# Fitting a helical minibinder to a hydrolase surface

The site on L-2-amino-thiazoline-4-carboxylic acid hydrolase posed a problem of mixed chemistry. A binder had to cover hydrophobic side chains, satisfy exposed backbone groups and accommodate neighboring charges of both signs.

Target sequence: MSSKKVKLTPEQKEKLLRNIWLLHDGRWFLKSVEQFGFDTATKLNLAVAKSIARTEIKQLLAETDFGEVRNIKDLQALMELASPLYFPEEHKYEFKVVDNNTFVGHVLECYVHKMVNKAGTTAIHQCAAKLRFDSWCQAMGLDGEVINEKDTSNCNGTCEIIFKIKW

Starting 74-residue minibinder: GLSPAQKRKMRKEIRRQIKKARTLLRQAEAEDADDDDDDDDDDDSADEREERRTHMILLRAALRRLFRQLRELQ

A model of the two together, with the target as the first chain:
């Protein structure tokens, strides 16, 4: 009989599950490139990202007592709840409320940029940040837009994600 | 329009990216040539070759886009 008694802490479970999900996402994209070519794989990847984005925020709201997002402070609280769940520790960011209609996420160290920069493929990377956060707003019924003004050719791993919401 | 100074800065960054992608591509090509001579049954080796070949596809796509961007800045 094995005498091994190994238990995972909740923190270990969370980290391992997030890491395997991120690995799955990346490997699926690479296999799609191999099978279908880069352009087709990119279209599929963005379609999946949009679909997951709508579901992930609805599930988070349904599984918590967060309630409705009614003002900019509620949006800030939601982003503070969601971001450590969906982004790895390597992703560094700060949040700022600019006014009653404007919330900014300052990305200081983008984990996706770290990966594509190491791979030498930054020029072809299609950033999904605007798509993801627009999809969150749509899923929550918010009247607004998300602005990300950097393009992939100029991305240095820092950016601003600006939410402009009409309440 | 971009100013001449902005164009020079963008061309410099594009050339830096080209140099990096070319270096990585040459390294991957050299590794791929060495592995083709090895009849290895190891599943880990097969996965590494497949991942390397996919990375080469991405690097070639990145280079094509970088050269197009450089032409468009002329």
């Amino acid at each position: 009989m094995s005498s091994k008694k190994v238990k995972l802490t909740p923190e270990q479970k969370e980290k391992l599950l997030r890491n395997i999900w991120l690995l799955h996402d990346g490997r699926w994209f690479l296999k799609s490139v191999e099978q279908f070519g880069f352009d087709t794989a990119t279209k599929l990847n963005l379609a999946v990202a949009k679909s997951i984005a709508r579901t992930e925020i609805k599930q988070l709201l349904a599984e918590t007592d967060f309630g409705e997002v009614r003002n900019i402070k509620d949006l800030q609280a939601l982003m503070e709840l969601a971001s450590p769940l969906y982004f790895p520790e390597e992703h560094k960011y700060e949040f700022k409320v600019v006014d009653n209609n404007t919330f900014v996420g300052h990305v200081l160290e983008c984990y996706v940029h770290k990966m594509v920069n190491k791979a030498g493929t930054t020029a072809i990377h299609q950033c999904a940040a605007k798509l993801r956060f627009d999809s969150w707003c749509q899923a929550m019924g918010l009247d607004g837009e998300v602005i990300n003004e950097k393009d992939t050719s100029n991305c240095n791993g820092t950016c601003e994600i600006i939410f402009k919401i009409k309440w | 329009g971009l100013s001449p100074a902005q164009k020079r800065k963008m061309r410099k960054e594009i050339r830096r990216q080209i140099k990096k992608a070319r270096t990585l591509l040459r390294q991957a090509e050299a590794e791929d040539a060495d592995d083709d001579d090895d009849d290895d049954d190891d599943d880990d080796s097969a996965d590494e070759r497949e991942e390397r070949r996919t990375h080469m596809i991405l690097l070639r796509a990145a280079l094509r886009r970088l050269f197009r961007q450089l032409r468009e800045l002329q």

The binder's second helix lay across target L30, V33, F38 and I124, with target K31 and E34 at one edge. Its first helix approached the target around N117.

All structures and outcomes came from computational prediction, and none was measured. Each step made substitutions in the baseline, the best binder up to that point.

## 1. Q17R, L24K and L59Q

In our computational screen, Q17R, L24K and L59Q were predicted to weaken binding sharply. The variant could not be placed reliably. Binder L59 had rested against target G120 and T121, while Q17 and L24 only grazed the surface. Replacing both leucines with polar residues may have made this face costlier to bury.

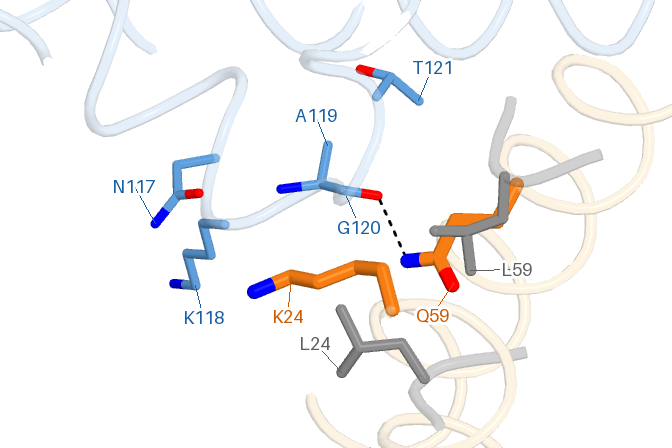
L59Q and L24K near target N117 to T121, with old side chains gray, new ones orange and target residues blue. Here and below, any dashes link polar atoms that lie close in one sampled model; the text follows the consensus of the predictions, so the two can differ.

## 2. Q17W, E51Q and R65W

With Q17W, E51Q and R65W, predicted association was strongly disfavored relative to the baseline. No dependable pose emerged. Binder Q17 and E51 had been marginal contacts, but R65 had hydrogen-bonded to the target A123 backbone and leaned on I124. A rigid indole probably could not reproduce that reach.

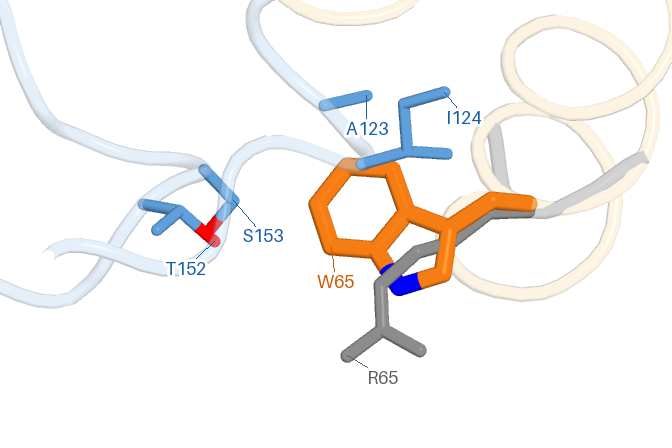
R65W laid onto the earlier pose, near target A123 and I124.

## 3. K20E and L59V

Benchmarked against the baseline, the K20E and L59V variant ranked far lower for predicted binding. Its placement was uncertain. Glutamate could not donate the hydrogen bond that binder K20 had made to the target N117 backbone, and valine shortened the side chain facing target G120 and T121. Either could have mattered.

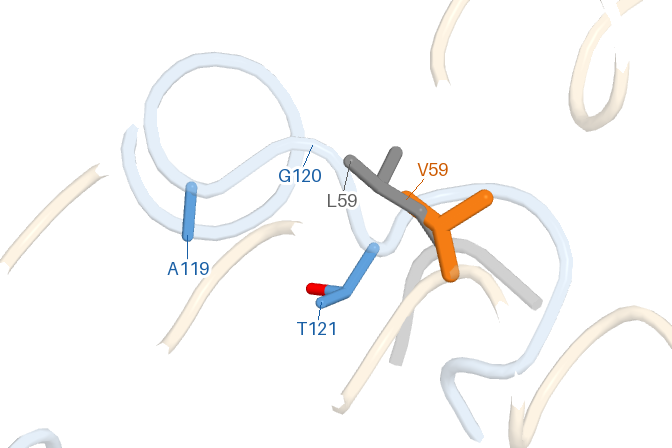
L59V beside target A119, G120 and T121.

## 4. E13D and L58F

Our calculations indicated that E13D and L58F strongly disfavored complex formation. No reliable arrangement was found. Binder E13 had lacked a steady contact, whereas L58 had nestled among target V33, F38 and I124. Poor fit of the aromatic ring was the likelier explanation, although aspartate can also destabilize a helix.

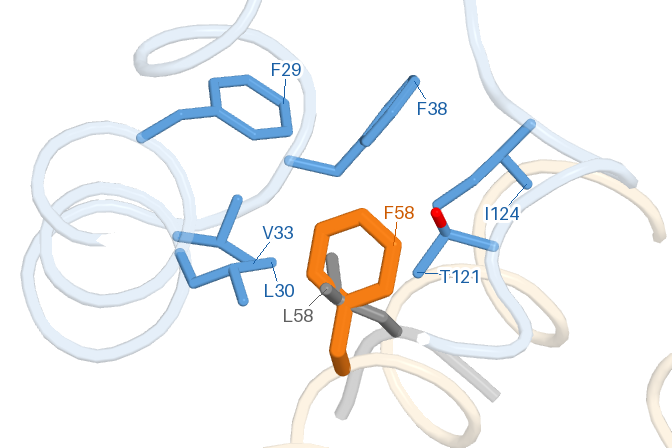
L58F among target V33, F38 and I124.

## 5. D47E, I57M and L58M

Once D47E, I57M and L58M were introduced, the design became a tighter predicted binder and the new baseline. Binder M58 kept the leucine's partners and added target L30 and T121, suggesting that a flexible, unbranched chain suited this hydrophobic patch. The longer E47 reached a salt bridge with target K31, while binder E50 lost its own. M57, like isoleucine, only brushed target V33.

The first helix also gained contacts with target K118, T122 and N154, so no single change could take the credit.

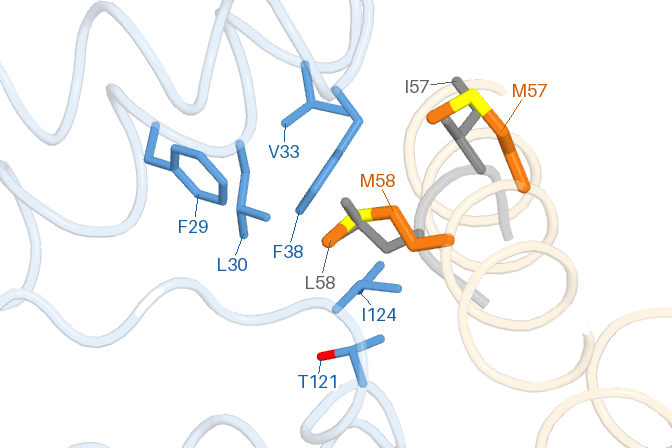
L58M and I57M near target L30, V33, F38, T121 and I124.

## 6. M10K and H55I

In the screen, M10K and H55I were predicted to weaken binding greatly. Binder position 10 traded contact with target N154 for a salt bridge to D151. Isoleucine, however, could not supply H55's hydrogen bond to the target A119 backbone and scarcely met that residue. Binder L24 lost contact with A119 too. These losses apparently outweighed the new charge pairs.

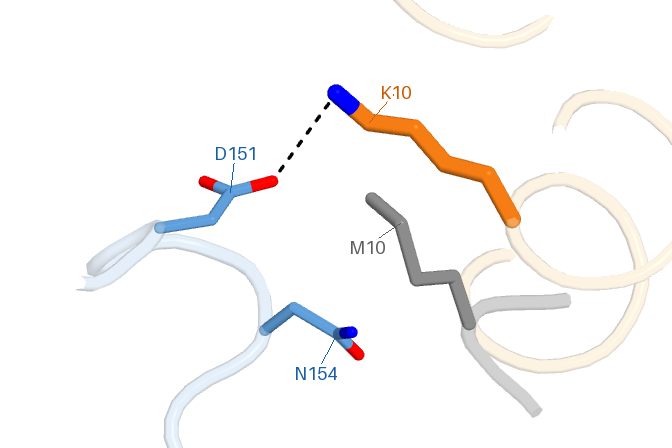
M10K near target D151 and N154.

## 7. E51F and T54R

For the binder carrying E51F and T54R, computed association was heavily disfavored. The pose was unresolved. Phenylalanine removed the charge that had paired binder E51 with target K31. Arginine might have complemented target E34, but was perhaps too large for the space where T54 had met V33 and E34.

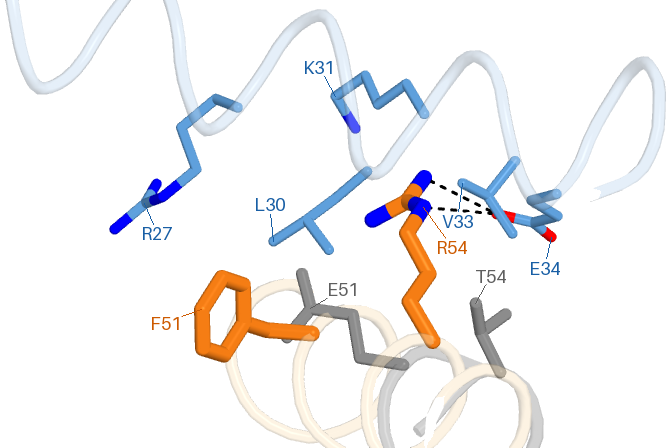
T54R and E51F near target K31, V33 and E34.

## 8. A61F, A62F and R65F

The A61F, A62F and R65F variant ranked far below the baseline for predicted binding. It had no trustworthy placement. Both binder alanines had sat near target I124, so the added rings plausibly crowded it. F65 also lacked a side-chain donor for the target A123 backbone.

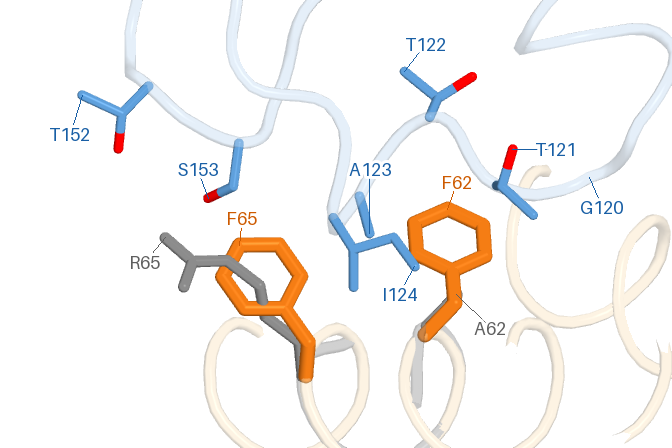
A62F and R65F laid onto the earlier pose, near target A123 and I124.

## 9. A21S and M58I

Our calculations indicated that A21S and M58I strongly disfavored the complex. Binder S21 gained a hydrogen bond to the backbone of target G120, which alanine had only skimmed. I58 kept target V33, F38 and T121 but lost L30 and I124. The shorter, branched chain seemed unable to span the patch.

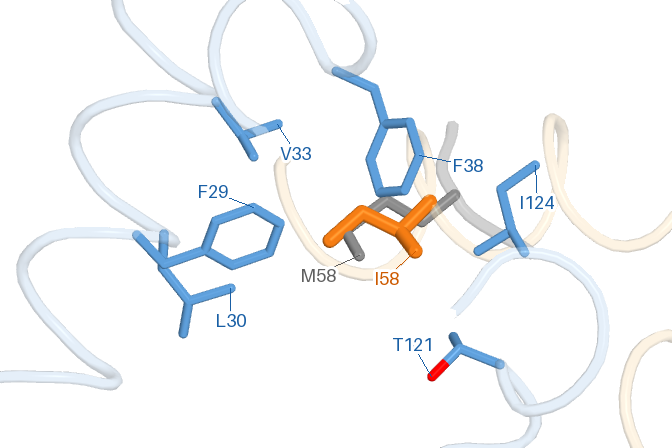
M58I among target L30, V33, F38, T121 and I124.

## 10. M58F and L59K

Once M58F and L59K were introduced, the design became a much weaker predicted binder. The complex could not be modelled with confidence. As in step 4, a ring at binder position 58 may have fitted poorly. Lysine also put a charge where L59 had covered target G120, which has no side chain to pair with it.

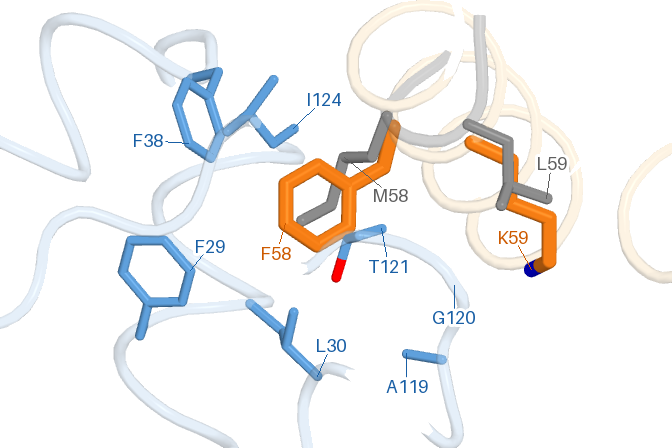
M58F and L59K laid onto the earlier pose, near target L30, F38 and G120.

## 11. A61L and R65K

In the screen, A61L and R65K were predicted to strengthen binding, and the variant became the baseline. Binder L61 kept alanine's contact with target I124 and extended to F38. K65 preserved the hydrogen bond to the target A123 backbone while laying its aliphatic chain against A123 and I124. Together they probably buried more hydrophobic surface, despite lost contacts with target T122 and E34.

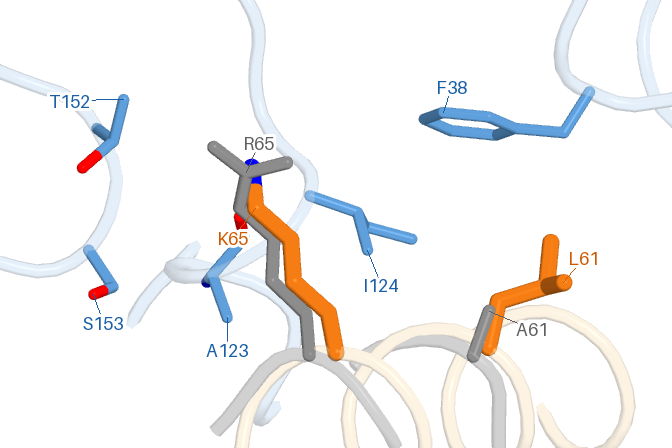
R65K and A61L near target F38, A123 and I124.

## 12. M58L and L61A

With the reversions M58L and L61A, predicted association was disfavored relative to the baseline. Binder position 58 lost target L30 and T121, position 61 lost F38, and the salt bridges rearranged. Because E47, M57 and K65 remained, this supported a contribution from M58, L61 or both.

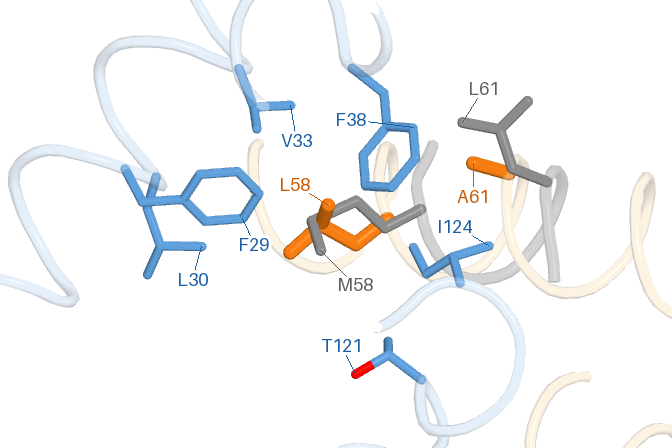
M58L and L61A near target L30, F38, T121 and I124.

## 13. L59I, L66Q and Q69L

Against the baseline, the L59I, L66Q and Q69L variant ranked lower for predicted binding. Binder I59 only grazed target G120, where leucine had made firm contact, and K65 slipped off target I124. Q66 still met target A123, though with a more polar side chain, and position 69 stayed peripheral. Looser hydrophobic packing was a plausible cause.

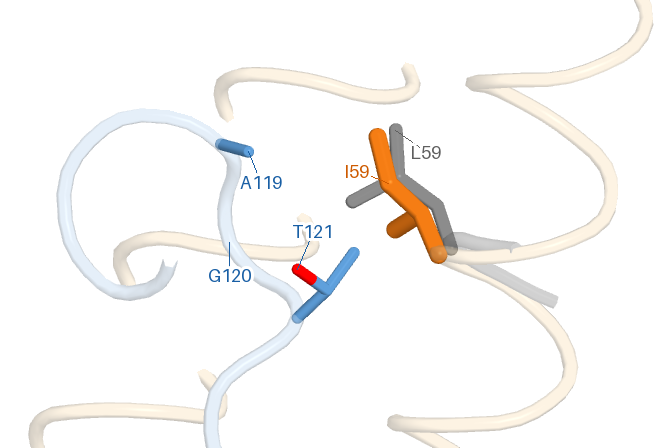
L59I beside target A119, G120 and T121.

## 14. M10R, I14V and D37G

Our calculations indicated that M10R, I14V and D37G were roughly neutral toward complex formation, so the baseline stood. Binder positions 14 and 37 had no steady target contact before or after. Where M10 had skimmed target N154, arginine lay against it, hydrogen-bonded to S153 and formed a salt bridge with D151. The contacts did not explain the lack of gain.

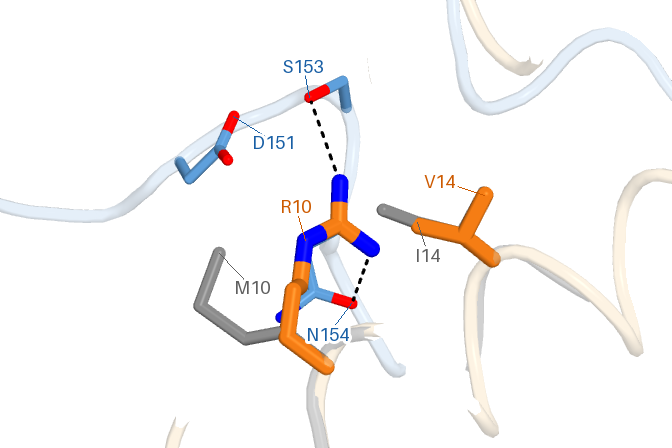
M10R and I14V near target D151, S153 and N154.

## 15. Q17K, E51K and M58W

Once Q17K, E51K and M58W were introduced, the design became a far weaker predicted binder. No credible pose remained. Binder Q17 had hydrogen-bonded to the target S153 backbone. E51K replaced attraction to target K31 with likely repulsion, and tryptophan may have overfilled the space that M58 had occupied.

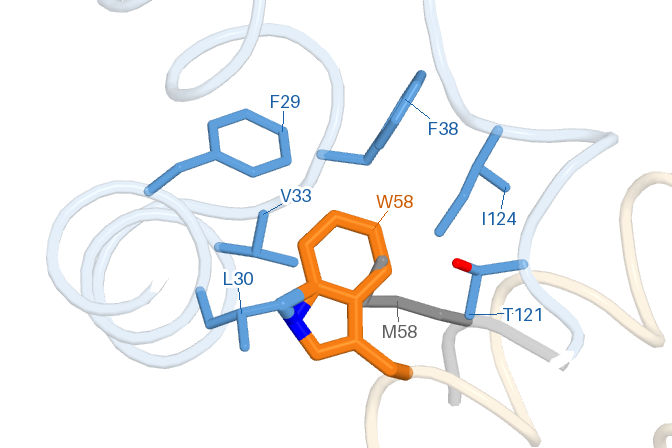
M58W among target L30, V33, F38, T121 and I124.

## 16. E47D and E50Q

In the screen, E47D and E50Q were predicted to leave binding about unchanged, and were not kept. The shorter binder D47 lost the salt bridge to target K31, while neutral Q50 settled against target E34 without glutamate's like charge. The effects may have cancelled, or both may have been small.

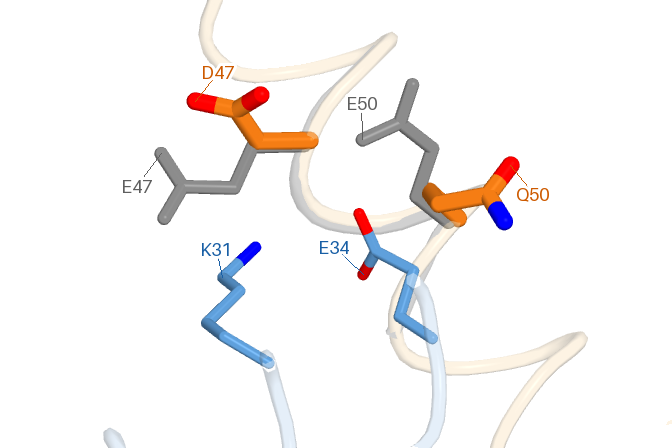
E50Q and E47D near target K31 and E34.

## What this target wanted

The best design came from step 11. It carried D47E, I57M, L58M, A61L and R65K, had a confidently modelled interface and ranked far above the start for predicted binding.

Final sequence: GLSPAQKRKMRKEIRRQIKKARTLLRQAEAEDADDDDDDDDDDDSAEEREERRTHMMMLRLALRKLFRQLRELQ

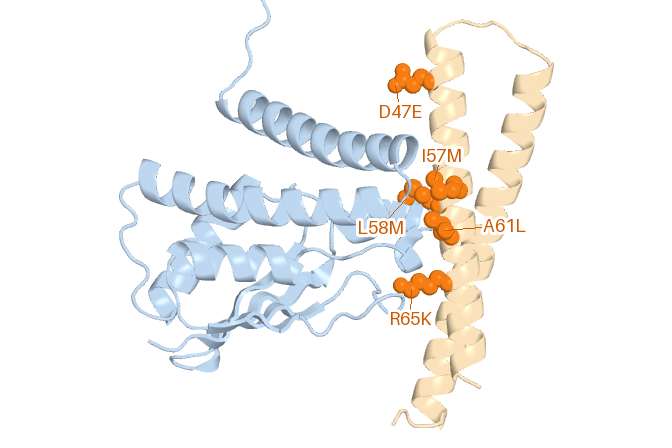
The final complex, with the target pale blue, the binder pale orange and side chains differing from the start as orange spheres.

The predictions favored aliphatic side chains at the center of the binder's second helix: flexible M58 spanning target L30, V33, F38, T121 and I124, with L61 against F38 and I124. Compact T54 met target V33, while binder leucines 24, 59 and 66 covered target A119, G120 and A123, respectively.

Around that core, they favored retaining hydrogen-bond donors, with binder K20, H55 and K65 meeting the target backbone at N117, A119 and A123, and Q17 reaching the backbone of S153. Acidic binder E51 and E47 complemented target K31, although E47 could be given up alongside E50Q. Added polar contacts from binder position 10 brought no evident benefit.

The predictions disfavored variants with aromatic rings at binder positions 58, 61, 62 or 65, isoleucine at 58, any tested replacement of L59, or loss of those donors or of E51's charge. Since substitutions always came in groups, each position's preference remained an inference.